Designing a minibinder against an EF-Tu-like domain

The site on this target, a translation elongation factor EFTu-like domain-containing protein, posed a problem of mixed chemistry. Its strands and loops set aromatic and aliphatic side chains beside histidines and charged groups, so a binder had to cover a nonpolar surface while accommodating its polar neighbours.

Target sequence: MSNNHQANEGELVGRIVHYFDKIGVAVVKLEGTLAVGDKIRIRGGESTDFEQEVGSMEIDHKKIKKARQGDEVGMAVAEKVREGYKVYKI

Starting sequence of the 90-residue helical binder: GVKITKEDINEFKEEVKKKVPEGEDRPLLIEILDRLEEAVKSEDKEEIKENAMMLVFVGGLPYFKELRKAKSLEELDELFFKALEYMKNQ

Structure prediction before any mutation:
């Protein structure tokens, strides 16, 4: 793993497929693995670029601790997002 | 048009009142069902879809992915009635 400042973008692990604005929850289609406690960076559009910790994840209204490629997980996000935004594990 | 009626939505509300504890997701689910009723009255496909998606997501009901991919009012109607039937059997 490269740790220089130019490689701090992290591993692409998913993309936003829906955002429930009313409850602040994004649905993320995973293209890699993700776990509660991982640090992520969400980027998209012209100005959205923020980091957060994965606090909880849900599939089918069940809390899960790990998710893998192909899963669609719900999670709370710190800022508004849109479909197509990229999710990186950092 | 839309086959979902006010009576069908009221039936869903009654299931929520019976099965979802007061002080948790119950008020949110009732509000979502109110919004769905308004969307049905106006035959607003996009609002029907969004509120049906939120209903199953918040309610822990199946068919979220199917609702997200639905393209017609007929598909949305069918999925709503499947979700209602699932709720009744809980």
């Amino acid at each position: 793993m490269s740790n220089n400042h130019q490689a701090n973008e992290g591993e692409l692990v998913g993309r936003i497929v829906h955002y429930f604005d009313k409850i602040g929850v994004a649905v993320v289609k995973l293209e890699g693995t993700l776990a509660v406690g991982d640090k992520i960076r969400i980027r998209g559009g012209e100005s959205t670029d923020f980091e957060q910790e994965v606090g909880s994840m849900e599939i089918d209204h069940k809390k899960i601790k790990k998710a893998r490629q192909g899963d669609e997980v719900g999670m709370a996000v710190a800022e508004k997002v849109r479909e197509g935004y990229k999710v990186y594990k950092i | 048009g839309v086959k979902i009626t006010k009576e069908d939505i009221n039936e869903f509300k009654e299931e929520v009142k019976k099965k979802v504890p007061e002080g948790e997701d119950r008020p949110l689910l009732i509000e979502i069902l109110d919004r769905l009723e308004e969307a049905v009255k106006s035959e607003d496909k996009e609002e029907i879809k969004e509120n049906a998606m939120m209903l199953v997501f918040v309610g822990g009901l199946p068919y979220f992915k199917e609702l997200r991919k639905a393209k017609s009012l007929e598909e949305l109607d069918e999925l709503f009635f499947k979700a209602l039937e699932y709720m009744k059997n809980q």

All structures and outcomes here were computed, and statements about binding express modelled interface quality with no experiment behind them. Each variant was made from the best design so far, the incumbent, and compared with it.

The binder substitutions E31D/R35D were expected to enhance affinity. In helix 2, E31 had formed a salt bridge with target K22, while R35 had held a positive charge near that same lysine. Afterwards D35 made the salt bridge and D31 had no stable contact, and binder D25 also settled against target H61. Turning repulsion into attraction was a plausible cause, although the paired change did not separate the two contributions. This variant became the incumbent.

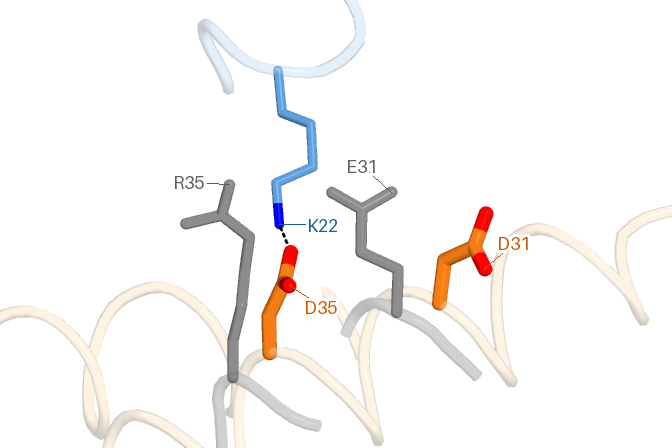
E31D/R35D is shown near target K22, with old side chains in gray, new ones in orange and the target in blue. Dashes in these pictures mark polar contacts in a single prediction; only those that persist from model to model count as bonds in the text.

D35P/V58H was expected to reduce affinity sharply and was discarded. Proline gave up the salt bridge to target K22. In helix 3, the backbone hydrogen bond from V58 to target H61 disappeared, and H58 only grazed target I23. Binder D25 and L28 also lost hold of target H61 and I23, respectively. Proline may have distorted helix 2, but neither substitution could be blamed alone.

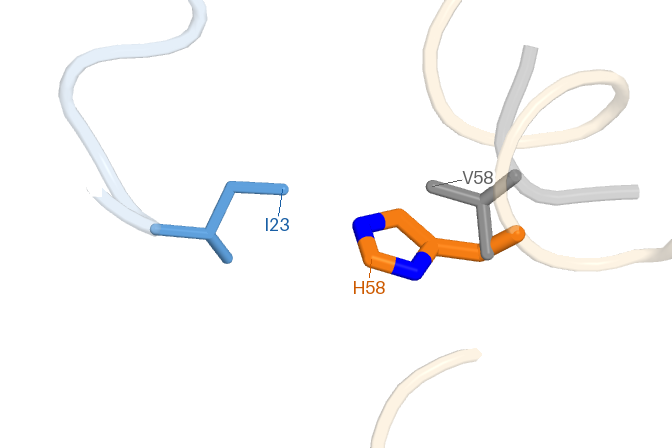
V58H is shown with target I23.

For G60H, in a binder loop, the expectation was reduced affinity. Glycine had only skimmed target D60 and H61, whereas histidine rested against H61. The added contact did not explain the result, though the loop may have needed the backbone freedom of glycine, which was retained.

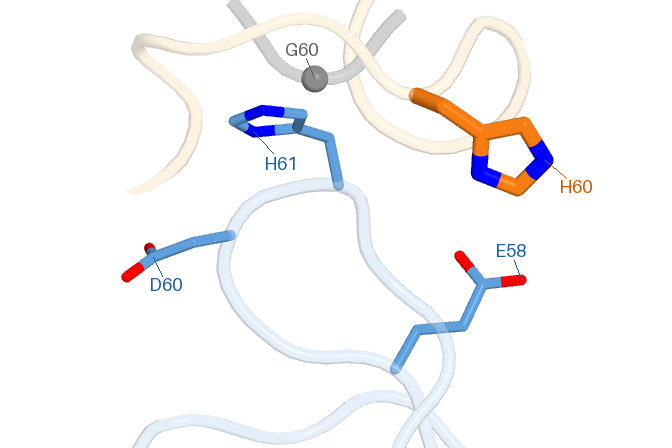
G60H appears beside target E58, D60 and H61.

F64I, in helix 4, was expected to reduce affinity. The phenylalanine had lain against target F20 and V27, but isoleucine scarcely reached F20, and several neighbouring contacts shifted. A shorter, branched side chain probably could not replace the contact between two aromatic rings. The incumbent stood.

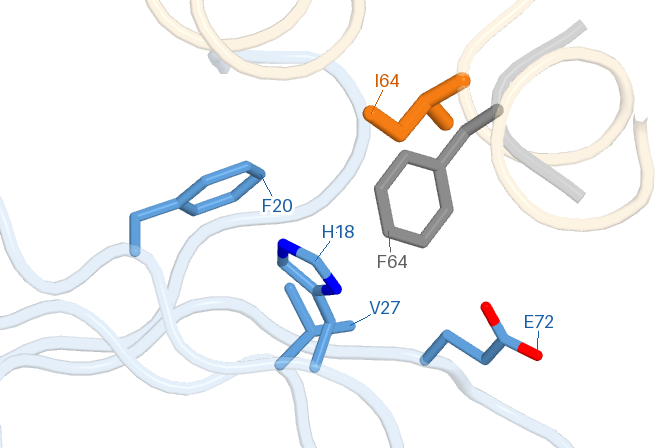
F64I is shown among target H18, F20, V27 and E72.

M54K, in helix 3, was expected to reduce affinity greatly. Methionine had spanned target F20, K22 and I23, while lysine retained only F20. The substitution probably put a charge where the target offered mostly hydrocarbon and a lysine of its own, and it was rejected.

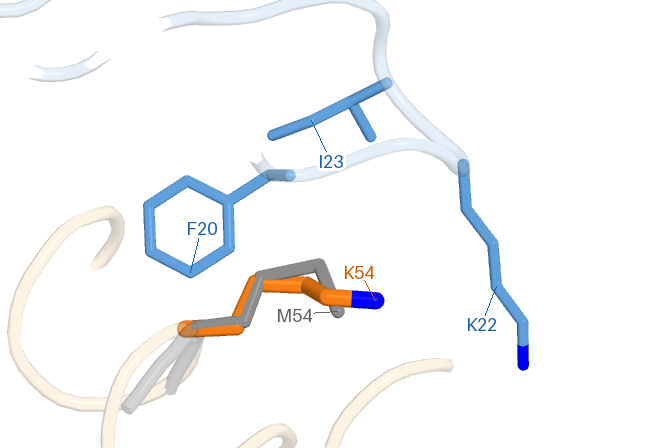
M54K is drawn with target F20, K22 and I23.

With M54I, a large reduction in affinity was expected. Isoleucine kept target F20 but lost K22 and I23, and binder E50 and M53 came away from F20. Hydrophobicity alone was apparently insufficient, perhaps because branching next to the backbone fitted this helical position poorly. Methionine stayed.

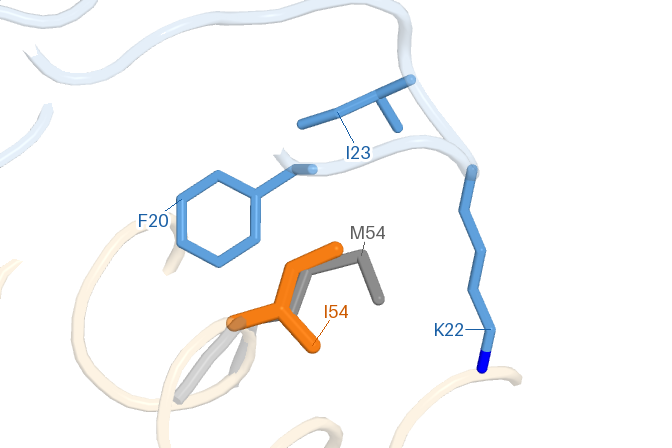
M54I is drawn with target F20, K22 and I23.

The neighbouring substitution M53A was expected to reduce affinity. Methionine had covered target H18 and F20, whereas alanine made only marginal contact with F20. A methyl group presumably left too much of those rings uncovered, and the variant was dropped.

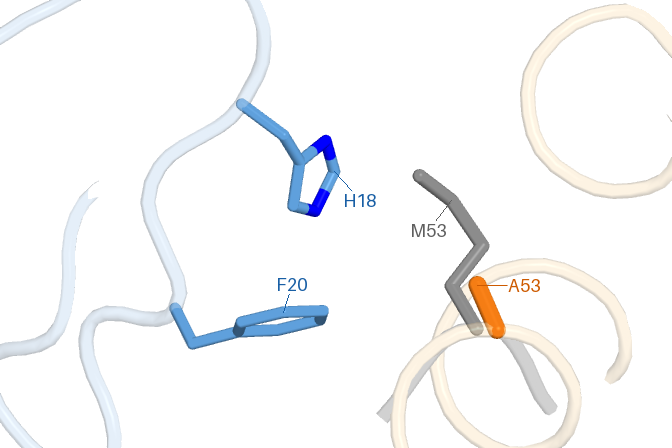
M53A appears with target H18 and F20.

R68Q, in helix 4, was expected to reduce affinity. Arginine had leaned on target V17 and formed a salt bridge with target E72. Glutamine instead made a hydrogen bond to the V17 backbone, and binder K65 lost its contact with E72. The neutral bond seemed a poor exchange for packing and charge pairing, so arginine remained.

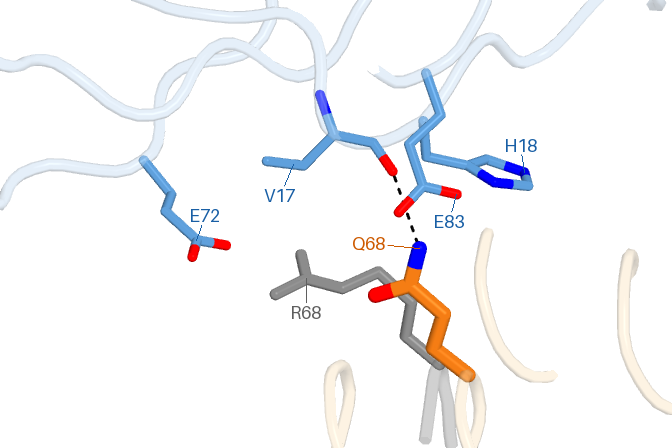
R68Q is shown with target V17, H18, E72 and E83.

F64Y was expected to enhance affinity and joined E31D/R35D in the incumbent. Tyrosine stayed against target F20 but no longer engaged V27. Elsewhere, binder D31 gained a salt bridge to target K22, while binder D25 and F57 stopped packing against target H61 and G74, respectively. Since tyrosine and isoleucine both lost V27, an aromatic ring against F20 seemed to matter more at this position. The advantage over phenylalanine was less clear and may have come indirectly through the new salt bridge.

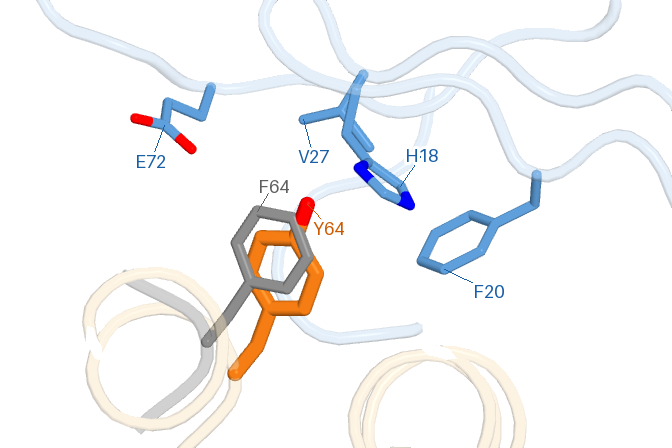
F64Y is shown among target H18, F20, V27 and E72.

For M54L, enhanced affinity was expected. In this incumbent, methionine touched target F20 and K22. Leucine reached target I23 as well, and binder F57 also closed onto I23. Leucine branches farther from the backbone than isoleucine and is less flexible than methionine, which may have suited both the helix and this nonpolar patch. The substitution was carried forward.

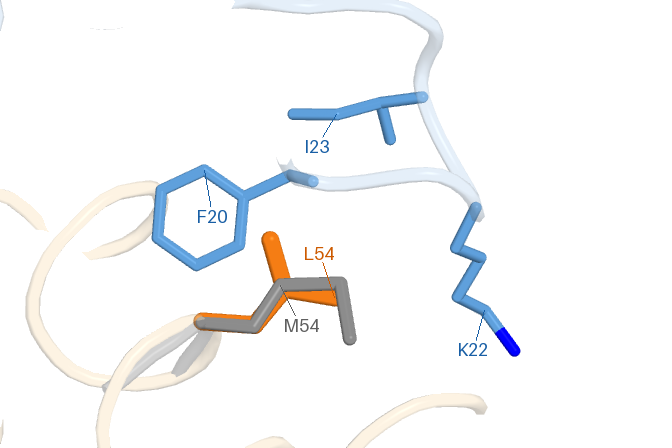
M54L appears beside target F20, K22 and I23.

L54K was expected to reduce affinity severely, and leucine was kept. Of the target residues F20, K22 and I23 that leucine had covered, lysine packed only against F20, and its charge sat close to K22. The salt bridge from binder D31 and the contact of binder F57 with I23 also vanished. Lost packing and repulsion probably acted together.

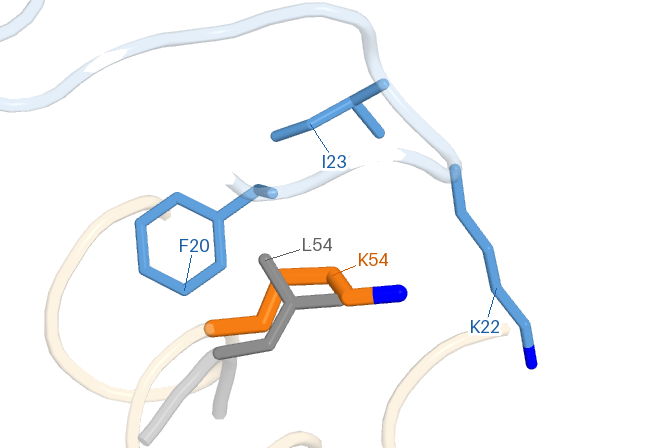
L54K appears beside target F20, K22 and I23.

D35R, which restored the starting residue, was expected to reduce affinity. Arginine lay against target K22, but it replaced a salt bridge with a pairing of like charges, and binder F57 lost target I23. This variant isolated position 35 and supported the inference that its negative charge had contributed to the earlier gain. Aspartate was retained.

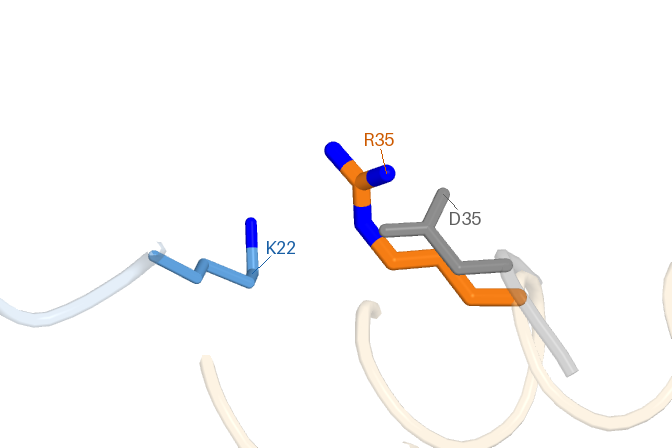
D35R is shown with target K22.

With D25L, in helix 2, affinity was expected to fall. Aspartate had made a hydrogen bond to target H61, while leucine found no lasting partner. Binder L28 and D31 lost their target contacts too, although binder E50 and Y64 gained packing on target F20 and V27, respectively. The polar bond may have helped position helix 2, and the incumbent was unchanged.

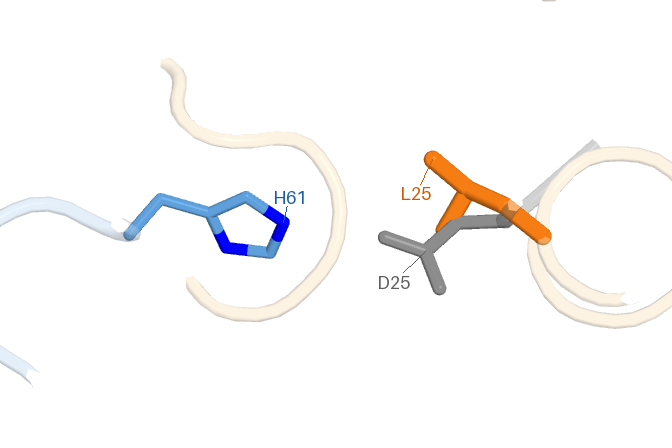
D25L is shown with target H61.

L28H, one turn along that helix, was expected to reduce affinity greatly. Leucine had rested on target I23, but histidine made no persistent contact. Binder N51 gained a hydrogen bond to target K22 as binder D31 lost its salt bridge. A polar ring was probably a poor partner for the aliphatic I23, and the variant was set aside.

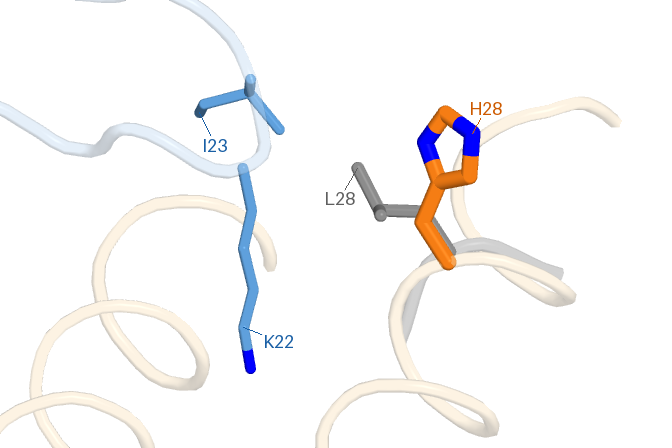
L28H is drawn with target K22 and I23.

F57L, in helix 3, brought a large expected reduction in affinity. The phenyl ring had stretched across target F20, I23, V25 and V27, whereas leucine reached only F20. A new contact between binder E50 and F20 did not compensate. The breadth of the ring appeared important for covering this surface, and phenylalanine stayed.

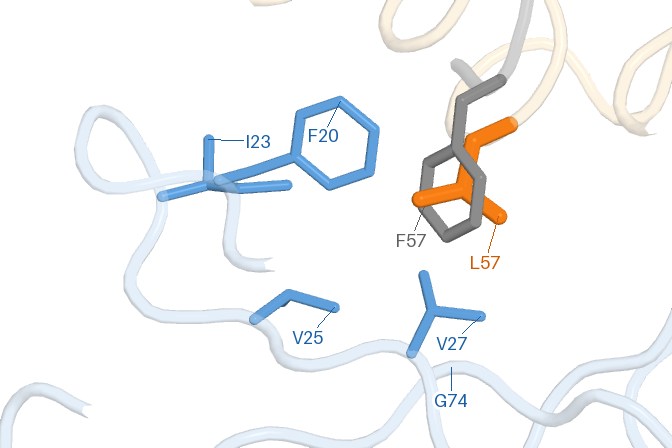
F57L is shown among target F20, I23, V25, V27 and G74.

M53K was expected to reduce affinity sharply and was not adopted. Lysine kept contact with target F20 and exchanged methionine's packing on target H18 for a hydrogen bond. Binder D31 lost its salt bridge, and binder F57 lost target I23. The new bond probably could not repay the cost of partly removing a charged group from water.

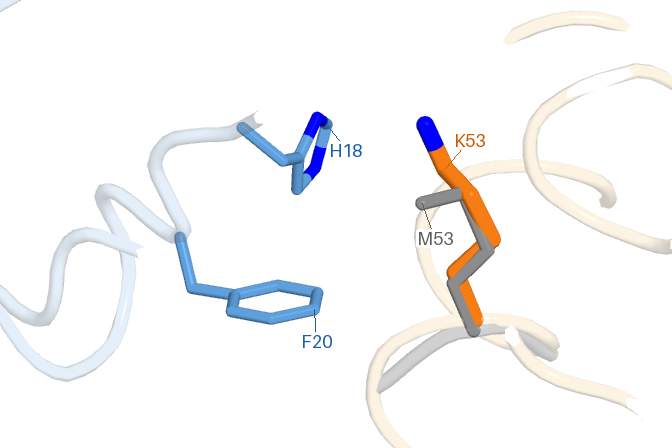
M53K appears with target H18 and F20.

For D31Y/L54I, a steep reduction in affinity was expected, and the incumbent held. Tyrosine lost the salt bridge to target K22 and found no stable replacement. Isoleucine kept target F20 and K22, but both it and binder F57 lost I23. This agreed with the earlier M54I result, though the share due to each substitution remained unknown.

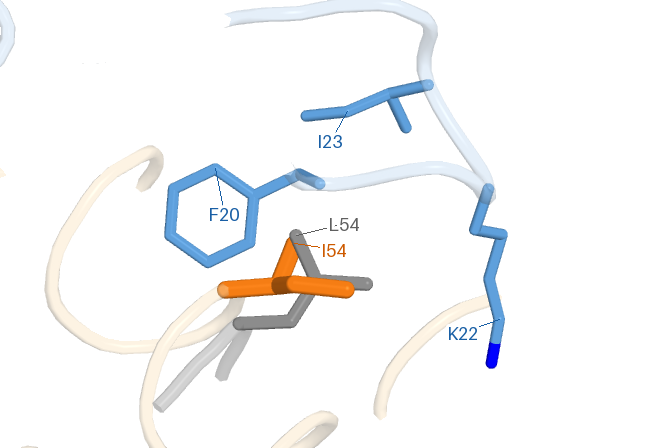
L54I is drawn with target F20, K22 and I23.

The best design overall carried E31D/R35D/M54L/F64Y. Together these substitutions were expected to enhance affinity greatly over the start, and the interface was predicted with confidence.

Final sequence: GVKITKEDINEFKEEVKKKVPEGEDRPLLIDILDDLEEAVKSEDKEEIKENAMLLVFVGGLPYYKELRKAKSLEELDELFFKALEYMKNQ

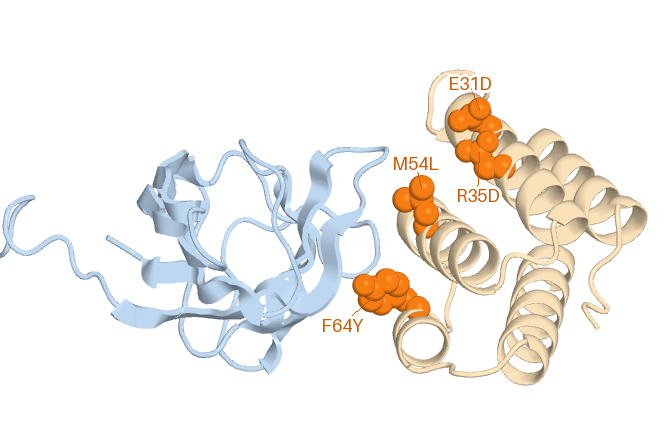
The whole final complex is shown with the target in pale blue, the binder in pale orange and the side chains that differ from the start as orange spheres.

The predictions favored a closely fitted nonpolar centre over target F20, I23, V25 and V27. On the binder, this meant a broad aromatic ring at 57, leucine at 54 and 28, methionine at 53, and an aromatic residue at 64, where tyrosine did best of those tried. Around that centre they favored complementary polar groups: binder D35 and D31 facing target K22, with the clearer evidence for D35, binder D25 bonding to target H61, and binder R68 pairing with target E72.

The predictions disfavored lysine at binder positions 53 and 54, arginine at 35, isoleucine at 54, and histidine in place of L28 or the loop residue G60. They also disfavored smaller side chains at 53, 57 and 64, even hydrophobic ones, and the loss of the polar partners at 25 and 68.